# Substitutions in a minibinder for a phage head-tail adaptor

The target was an SPP1 family predicted phage head-tail adaptor from Bacillaceae.

Target sequence: MRYNDVIYLMSQSVTYDEYKNPITTTEERKVYANQMRVTTSERYEAANHGLKPSKRFEIYTFEYNGQSKLKHETVVYNITDVDERGEKIQLTCEKDVGS

Starting binder sequence: DHHLEEIRELIIEVLELLAGSGSLSAFIRQLIRYLRMTLDVIGDIIEIISEGGDSPEDKEEIDYWLNAIKRLLREIIRIIRRNNQ

Predicted complex (target, then binder):
Amino acid sequence: MRYNDVIYLMSQSVTYDEYKNPITTTEERKVYANQMRVTTSERYEAANHGLKPSKRFEIYTFEYNGQSKLKHETVVYNITDVDERGEKIQLTCEKDVGS
Amino acid sequence: DHHLEEIRELIIEVLELLAGSGSLSAFIRQLIRYLRMTLDVIGDIIEIISEGGDSPEDKEEIDYWLNAIKRLLREIIRIIRRNNQ
Repeated sequence: MRYNDVIYLMSQSVTYDEYKNPITTTEERKVYANQMRVTTSERYEAANHGLKPSKRFEIYTFEYNGQSKLKHETVVYNITDVDERGEKIQLTCEKDVGS
Repeated sequence: DHHLEEIRELIIEVLELLAGSGSLSAFIRQLIRYLRMTLDVIGDIIEIISEGGDSPEDKEEIDYWLNAIKRLLREIIRIIRRNNQ
């Protein structure tokens, strides 16, 4: 099956320099994905609860390590649901508009 | 090419032997899961090659999947080592 999209799974870590100043690093890892359909019902429900536009992506399960954010086409999304289906995992996410 | 198909068939044979053991410990189930993912990634590379595989984007994707196979094999080694301890 061909993957027709790219996402970047985002993780942050905090380390400290020798002067105890916090250093935050954001790591982005390119992952090939297929964008899944989000139903009209799901989009309507999200809008009714004040939630941002959502997307869903399918990737190999081995690609996912618990990240809370992903980037697609330069837009950052919060991962709101993780549905593991054995060898594949579906990530549902919503646009991050104001963290 | 024909080499990737042969590797794919060998992995299928390994999976059949593992499944045919009659006992599916957590170790064997995890091993089967990672081998099946490796098989799928090999299939993804074969599909790209079968469609031409010549564009810079295709070559980048093949390189990505080859690196993914390496990651999967390292995980398989970790699984086996943990079971042997």

All structures and binding outcomes here were computed, with no affinity measurements behind them.

Trial 1. D44Q replaced an aspartate on the binder's second helix that hydrogen-bonded to target Y60 and the backbone of target M1. The predicted effect was positive, and the variant became the incumbent. Q44 bonded to the backbones of target M1 and Y3 and rested against R2. The longer, neutral amide probably reached the target's N-terminal backbone more easily, and it could donate hydrogen bonds as well as accept them.

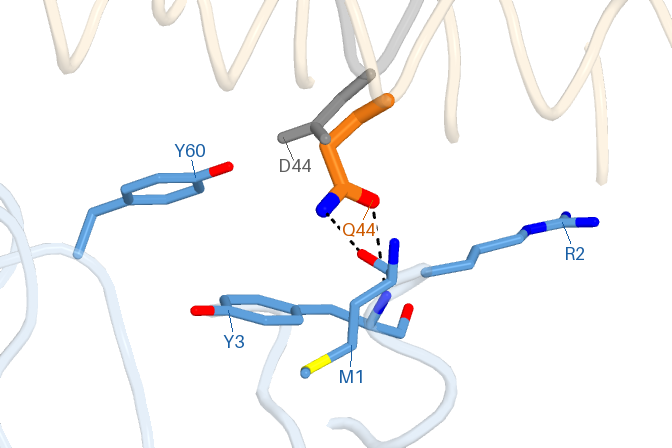
D44Q with target M1, R2, Y3 and Y60, showing the old side chain in gray, the new one in orange and target residues in blue. These views use one predicted model apiece and draw its polar contacts as dashes; the discussion ignores those that don't recur across predictions.

Trial 2. In R33Y+I48D+L72I, binder R33 had formed a salt bridge with target E84 and a hydrogen bond to the G86 backbone, while I48 had leaned on target R2 and L72 on target F62. The variant was expected to be a much weaker binder. It could not be placed reliably on the target, so its contacts were unknown and no single substitution could be blamed.

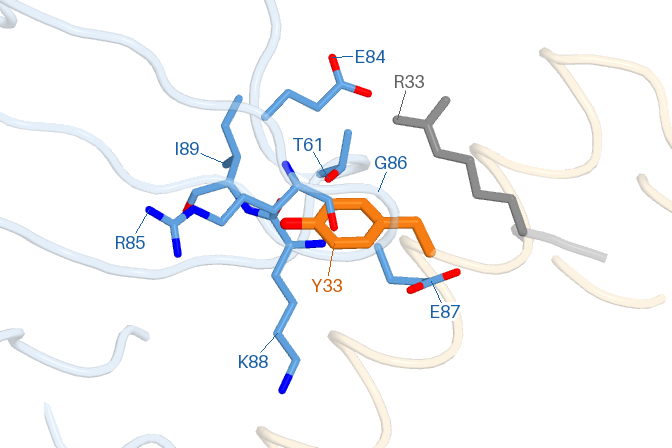
R33Y, overlaid on the incumbent's pose, near target E84, G86 and E87.

Trial 3. D1S+L35I+N67E changed three binder residues that had no consistent contact with the target. The combination was predicted to stabilize the complex and was carried forward. The new residues also stayed off the interface, although binder D40 gained a hydrogen bond to target Y60. An indirect effect on helix packing was possible, but the contacts did not reveal which substitution mattered.

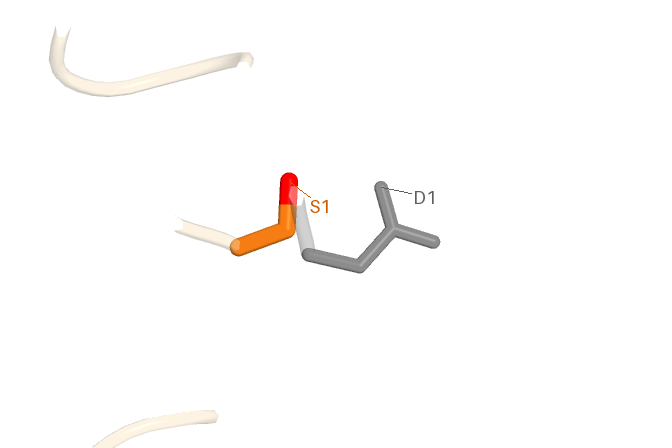
D1S, with no target residue close enough to draw.

Trial 4. I48E put an acid in place of the binder isoleucine lying against target R2. The predicted effect was strongly negative. E48 did form a salt bridge with R2, but binder Q44 lost its hydrogen bond to the target Y3 backbone and its packing against R2 and Y60. The new charge pair apparently could not make up for losing a nonpolar surface and disturbing a neighbor.

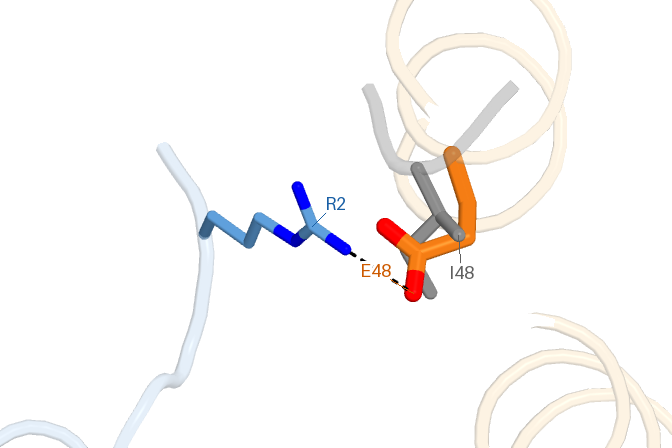
I48E beside target R2.

Trial 5. R33N+D58G+E60A replaced binder residues that formed salt bridges with target E84, R2 and K30, respectively; R33 also bonded to the target G86 backbone. This set was predicted to destabilize the complex severely. N33 only grazed target E87, G58 had no lasting contact, and A60 just brushed target Y32. The lost charge pairs were a likely cause, and glycine may also have loosened the third helix, but these effects could not be separated.

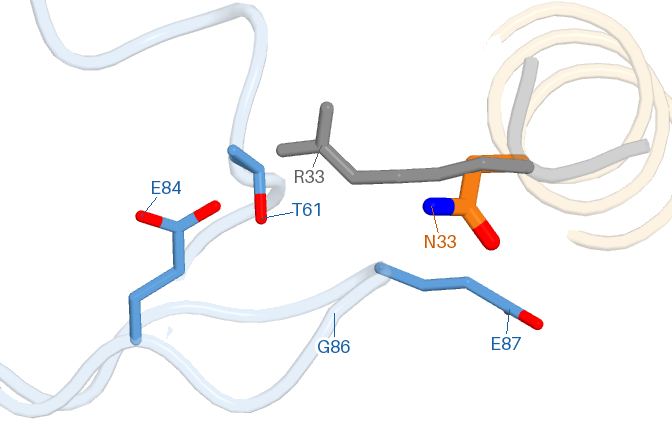
R33N with target T61, E84, G86 and E87.

Trial 6. R33K+Q44Y+L72Y altered the binder's arginine at target E84 and G86, its glutamine at target M1, R2, Y3 and Y60, and its leucine at target F62. A far weaker binder was expected. No trustworthy bound arrangement emerged. The bulky tyrosines may have crowded the interface, or lysine may have been a poor stand-in for arginine, but there were no contacts to test either idea.

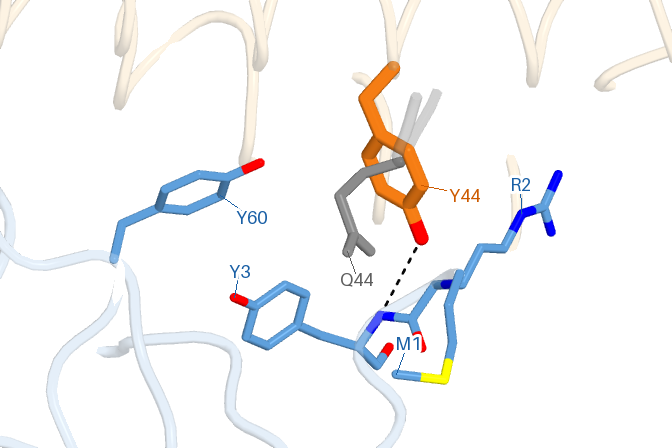
Q44Y with target M1, R2, Y3 and Y60.

Trial 7. M37I exchanged the binder methionine nestled against target F62 and E87 for a branched side chain. The predicted effect was neutral, and the incumbent stayed. I37 touched the same target residues, though binder R71 lost contact with F62. Either nonpolar shape seemed able to cover this patch.

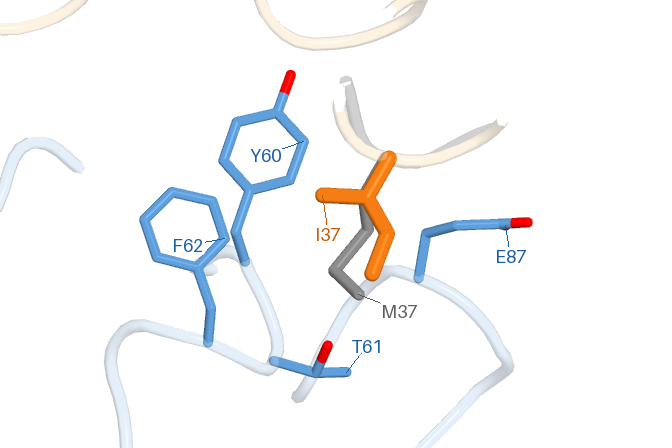
M37I with target Y60, T61, F62 and E87.

Trial 8. D40F replaced a binder aspartate that packed against and hydrogen-bonded to target Y60 and formed a salt bridge with target K88. Predicted binding was about the same, so D40 was kept. F40 lay against target Y60 and E87. Nearby, binder M37 reached target T61 and Q44 bonded to Y60, while R33 lost its bond to target G86. New packing may have roughly offset the lost polar interactions.

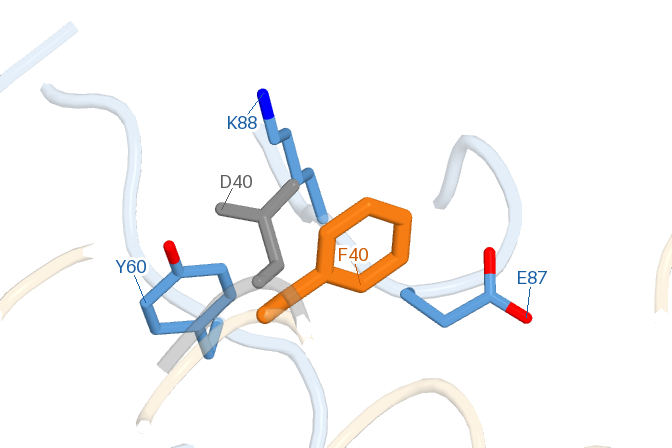
D40F with target Y60, E87 and K88.

Trial 9. R33E+V41G+E51R reversed the charges of the binder residues paired with target E84 and R2, and removed the valine side chain resting on target Y60 and F62. The predicted effect was sharply negative, with no reliable placement on the target. Repulsion at either former salt bridge and a gap over the aromatic rings were all plausible contributors.

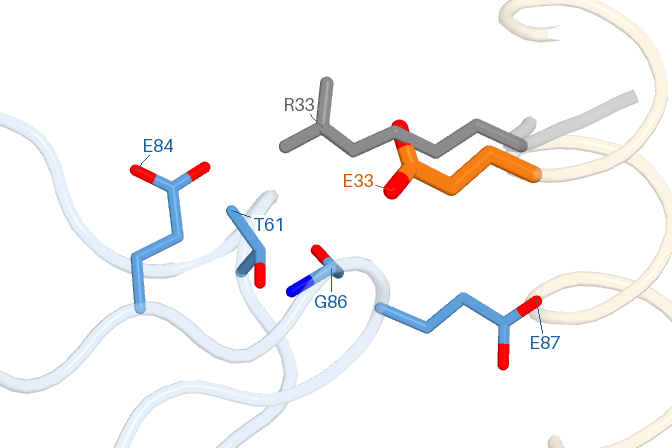
R33E with target T61, E84, G86 and E87.

Trial 10. W65Y shrank the tryptophan on the binder's third helix that spanned target Y3, Y32 and Y60. The variant was expected to be a weaker binder. Y65 retained only Y32, and binder R33 lost its links to target E84 and G86. The smaller ring probably could not cover the whole tyrosine cluster.

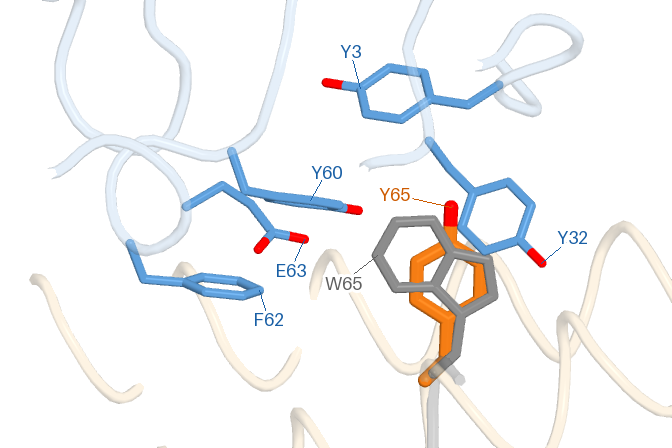
W65Y among target Y3, Y32, Y60, F62 and E63.

Trial 11. Q44S shortened the binder glutamine that bonded to the backbones of target M1 and Y3 and fitted against R2, Y3 and Y60. It was predicted to destabilize the complex greatly. S44 kept only the M1 bond, and binder D40 lost its backbone hydrogen bond to target Y60. As with the original aspartate, a short polar side chain seemed to lack the necessary reach.

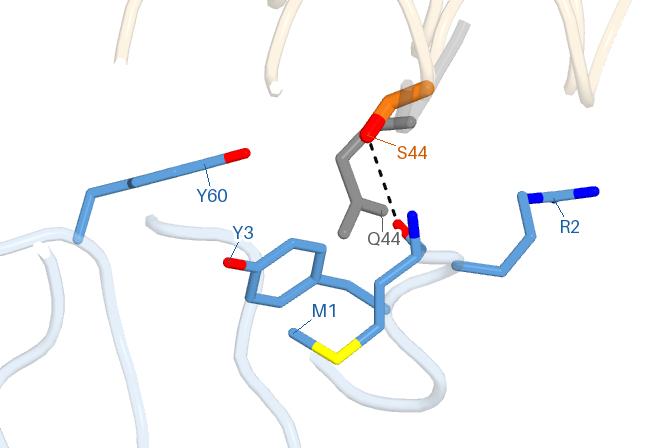
Q44S with target M1, R2, Y3 and Y60.

Trial 12. E61Q neutralized a glutamate on the binder's third helix that formed a salt bridge with target R2 and lay against Y32. The variant was expected to be a stronger binder and became the incumbent. Q61 kept the Y32 contact, hydrogen-bonded to R2 and added a bond to the target Y3 backbone. The amide's ability to donate a hydrogen bond probably explained the gain, which came even though binder R71 lost its contacts with target F62 and E63.

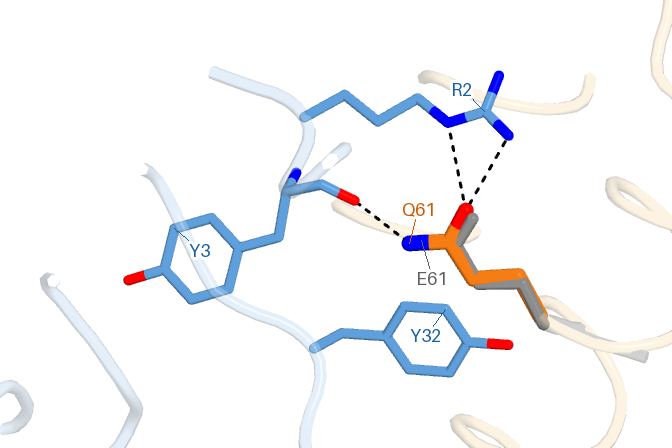
E61Q with target R2, Y3 and Y32.

Trial 13. Q61L swapped that new binder glutamine, with its bonds to target R2 and Y3 and its contact with Y32, for a nonpolar residue. The predicted effect was large and negative. L61 still touched Y32 but could make neither bond, and contacts gained by binder Y64 and R71 did not compensate. This suggested that position 61 needed hydrogen bonding as well as bulk.

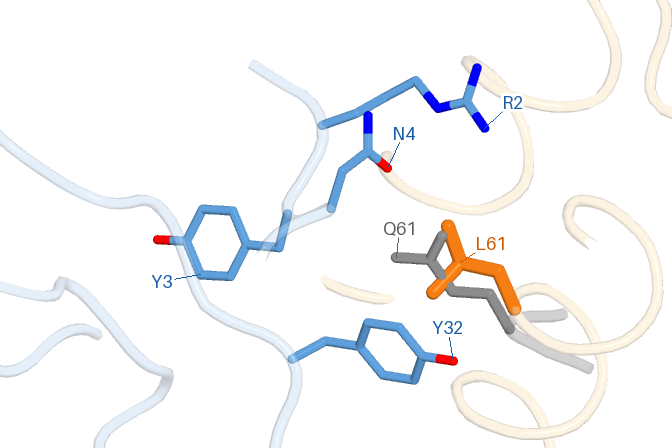
Q61L with target R2, Y3, N4 and Y32.

Trial 14. I11T changed an isoleucine on the binder's first helix that made no sustained target contact. Little change in binding was predicted, and the incumbent remained. T11 did not engage the target either, consistent with a position that had little influence on the interface.

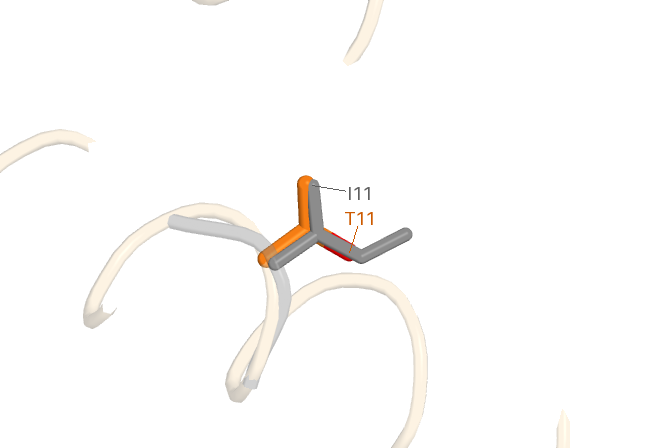
I11T, with no target residue near enough to show.

Trial 15. W65Y was tried again, now alongside binder Q61, with the tryptophan still spanning target Y3, Y32 and Y60. The substitution was predicted to destabilize the complex. Y65 made only glancing contact with those tyrosines. Binder R33 lost nothing this time, which pointed to poorer aromatic packing as the cause common to both trials.

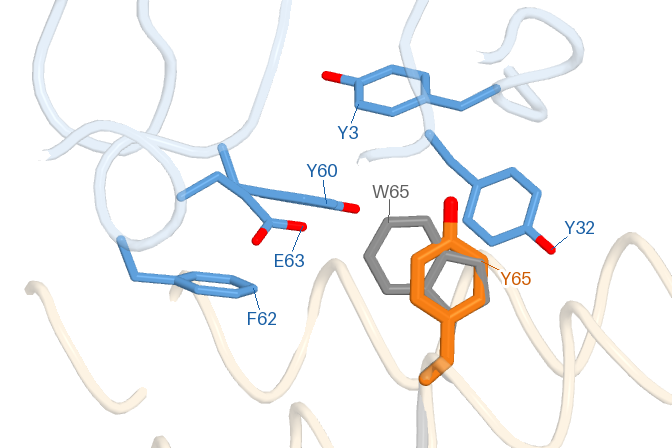
W65Y with target Y3, Y32, Y60, F62 and E63.

Trial 16. A26P introduced proline into the binder's second helix, at an alanine with no regular target contact. The variant was expected to bind about equally well and was not kept. P26 remained off the interface, while binder R71 regained its salt bridge with target E63. Proline often disrupts helices, but it may have been tolerated because it sat near the start of this one.

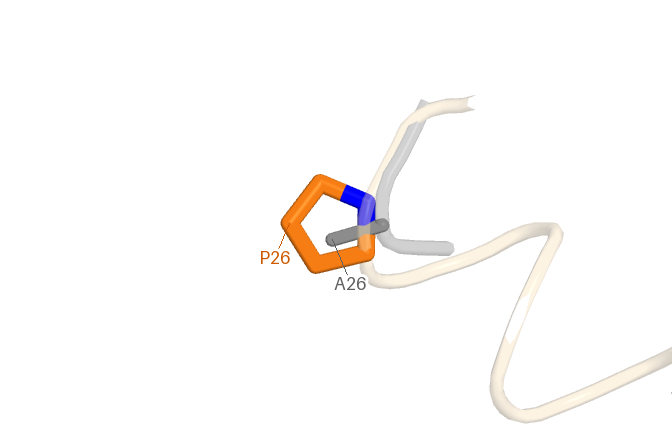
A26P, with no target residue within drawing distance.

Trial 17. E51Q removed the charge from a binder glutamate that formed a salt bridge with target R2. The predicted effect was negligible, so E51 stayed. Q51 hydrogen-bonded to the same arginine. A neutral partner apparently sufficed, perhaps because binder D58 still supplied a countercharge.

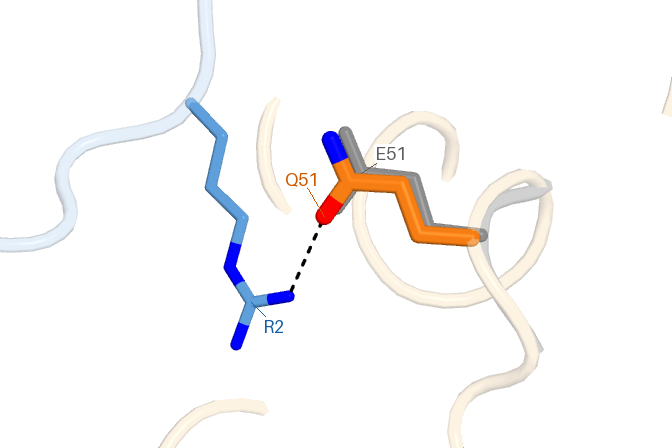
E51Q beside target R2.

Trial 18. W65I placed a branched aliphatic residue where the binder's tryptophan met target Y3, Y32 and Y60. The result was expected to be a much weaker binder. I65 made no persistent target contact. The decline from tryptophan through tyrosine to isoleucine suggested that this site rewarded a broad, flat ring with a long reach.

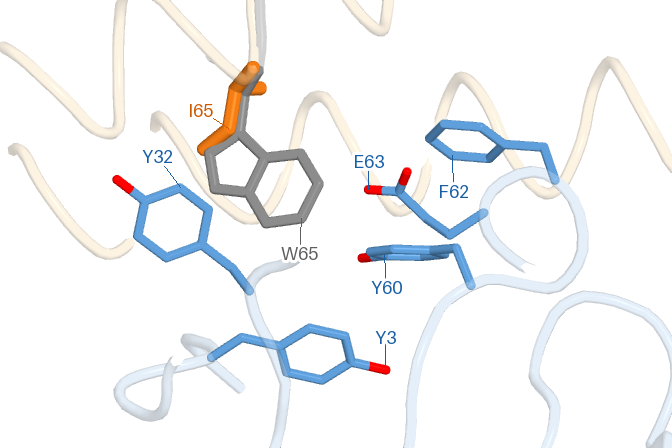
W65I among target Y3, Y32, Y60, F62 and E63.

Trial 19. I48E was repeated on the incumbent carrying Q61, again replacing the isoleucine against target R2. The predicted effect was negative. E48 held no consistent target contact this time. Binder Q44 lost its packing against R2 and its bond to the target Y3 backbone, and Q61 lost its bond to R2. Both I48E trials suggested that isoleucine helped hold the target's N-terminus where the binder could hydrogen-bond to it.

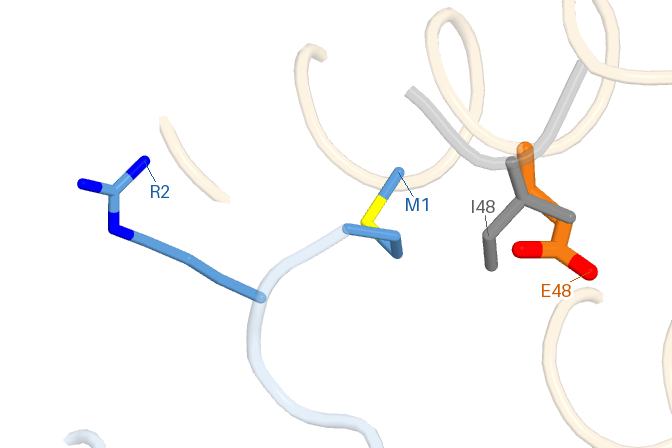
I48E with target M1 and R2.

The best design was the incumbent from trial 12, carrying D1S+L35I+D44Q+E61Q+N67E. It was expected to be a far stronger binder than the starting design, and its interface was modelled with confidence.

Final binder sequence: SHHLEEIRELIIEVLELLAGSGSLSAFIRQLIRYIRMTLDVIGQIIEIISEGGDSPEDKEQIDYWLEAIKRLLREIIRIIRRNNQ

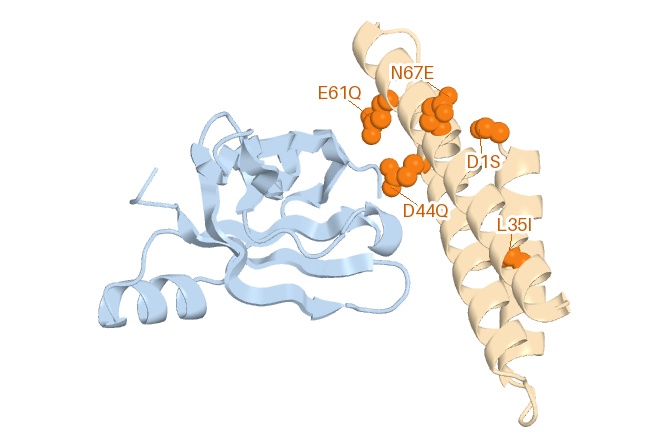
The whole final complex, with the target in pale blue, the binder in pale orange and side chains that differ from the start as orange spheres.

At the target's N-terminal M1, R2 and Y3, the predictions favored glutamines at binder positions 44 and 61, both able to hydrogen-bond to the target backbone. Shorter residues at 44 did worse, as did glutamate or leucine at 61. Target R2 was best served by nonpolar I48 alongside the binder's E51 and D58, although glutamine sufficed at 51. An acid at 48 was unfavorable even when it formed a salt bridge.

On the target's aromatic surface of Y3, Y32, Y60 and F62, the predictions favored tryptophan at binder position 65 over smaller residues. Binder M37, V41, Y64, A68 and L72 covered more of that surface, with isoleucine tolerated at 37 and phenylalanine at nearby 40. The best design also kept binder R33 paired with target E84 and binder E60 with target K30. Because R33, V41, D58, E60 and L72 were changed only in combinations, all with much weaker predicted binding, keeping them was prudent but their individual worth remained uncertain. The clearest things to avoid were shrinking W65, giving up the glutamines' bonds to the target backbone, and trading the packing of I48 for another charge.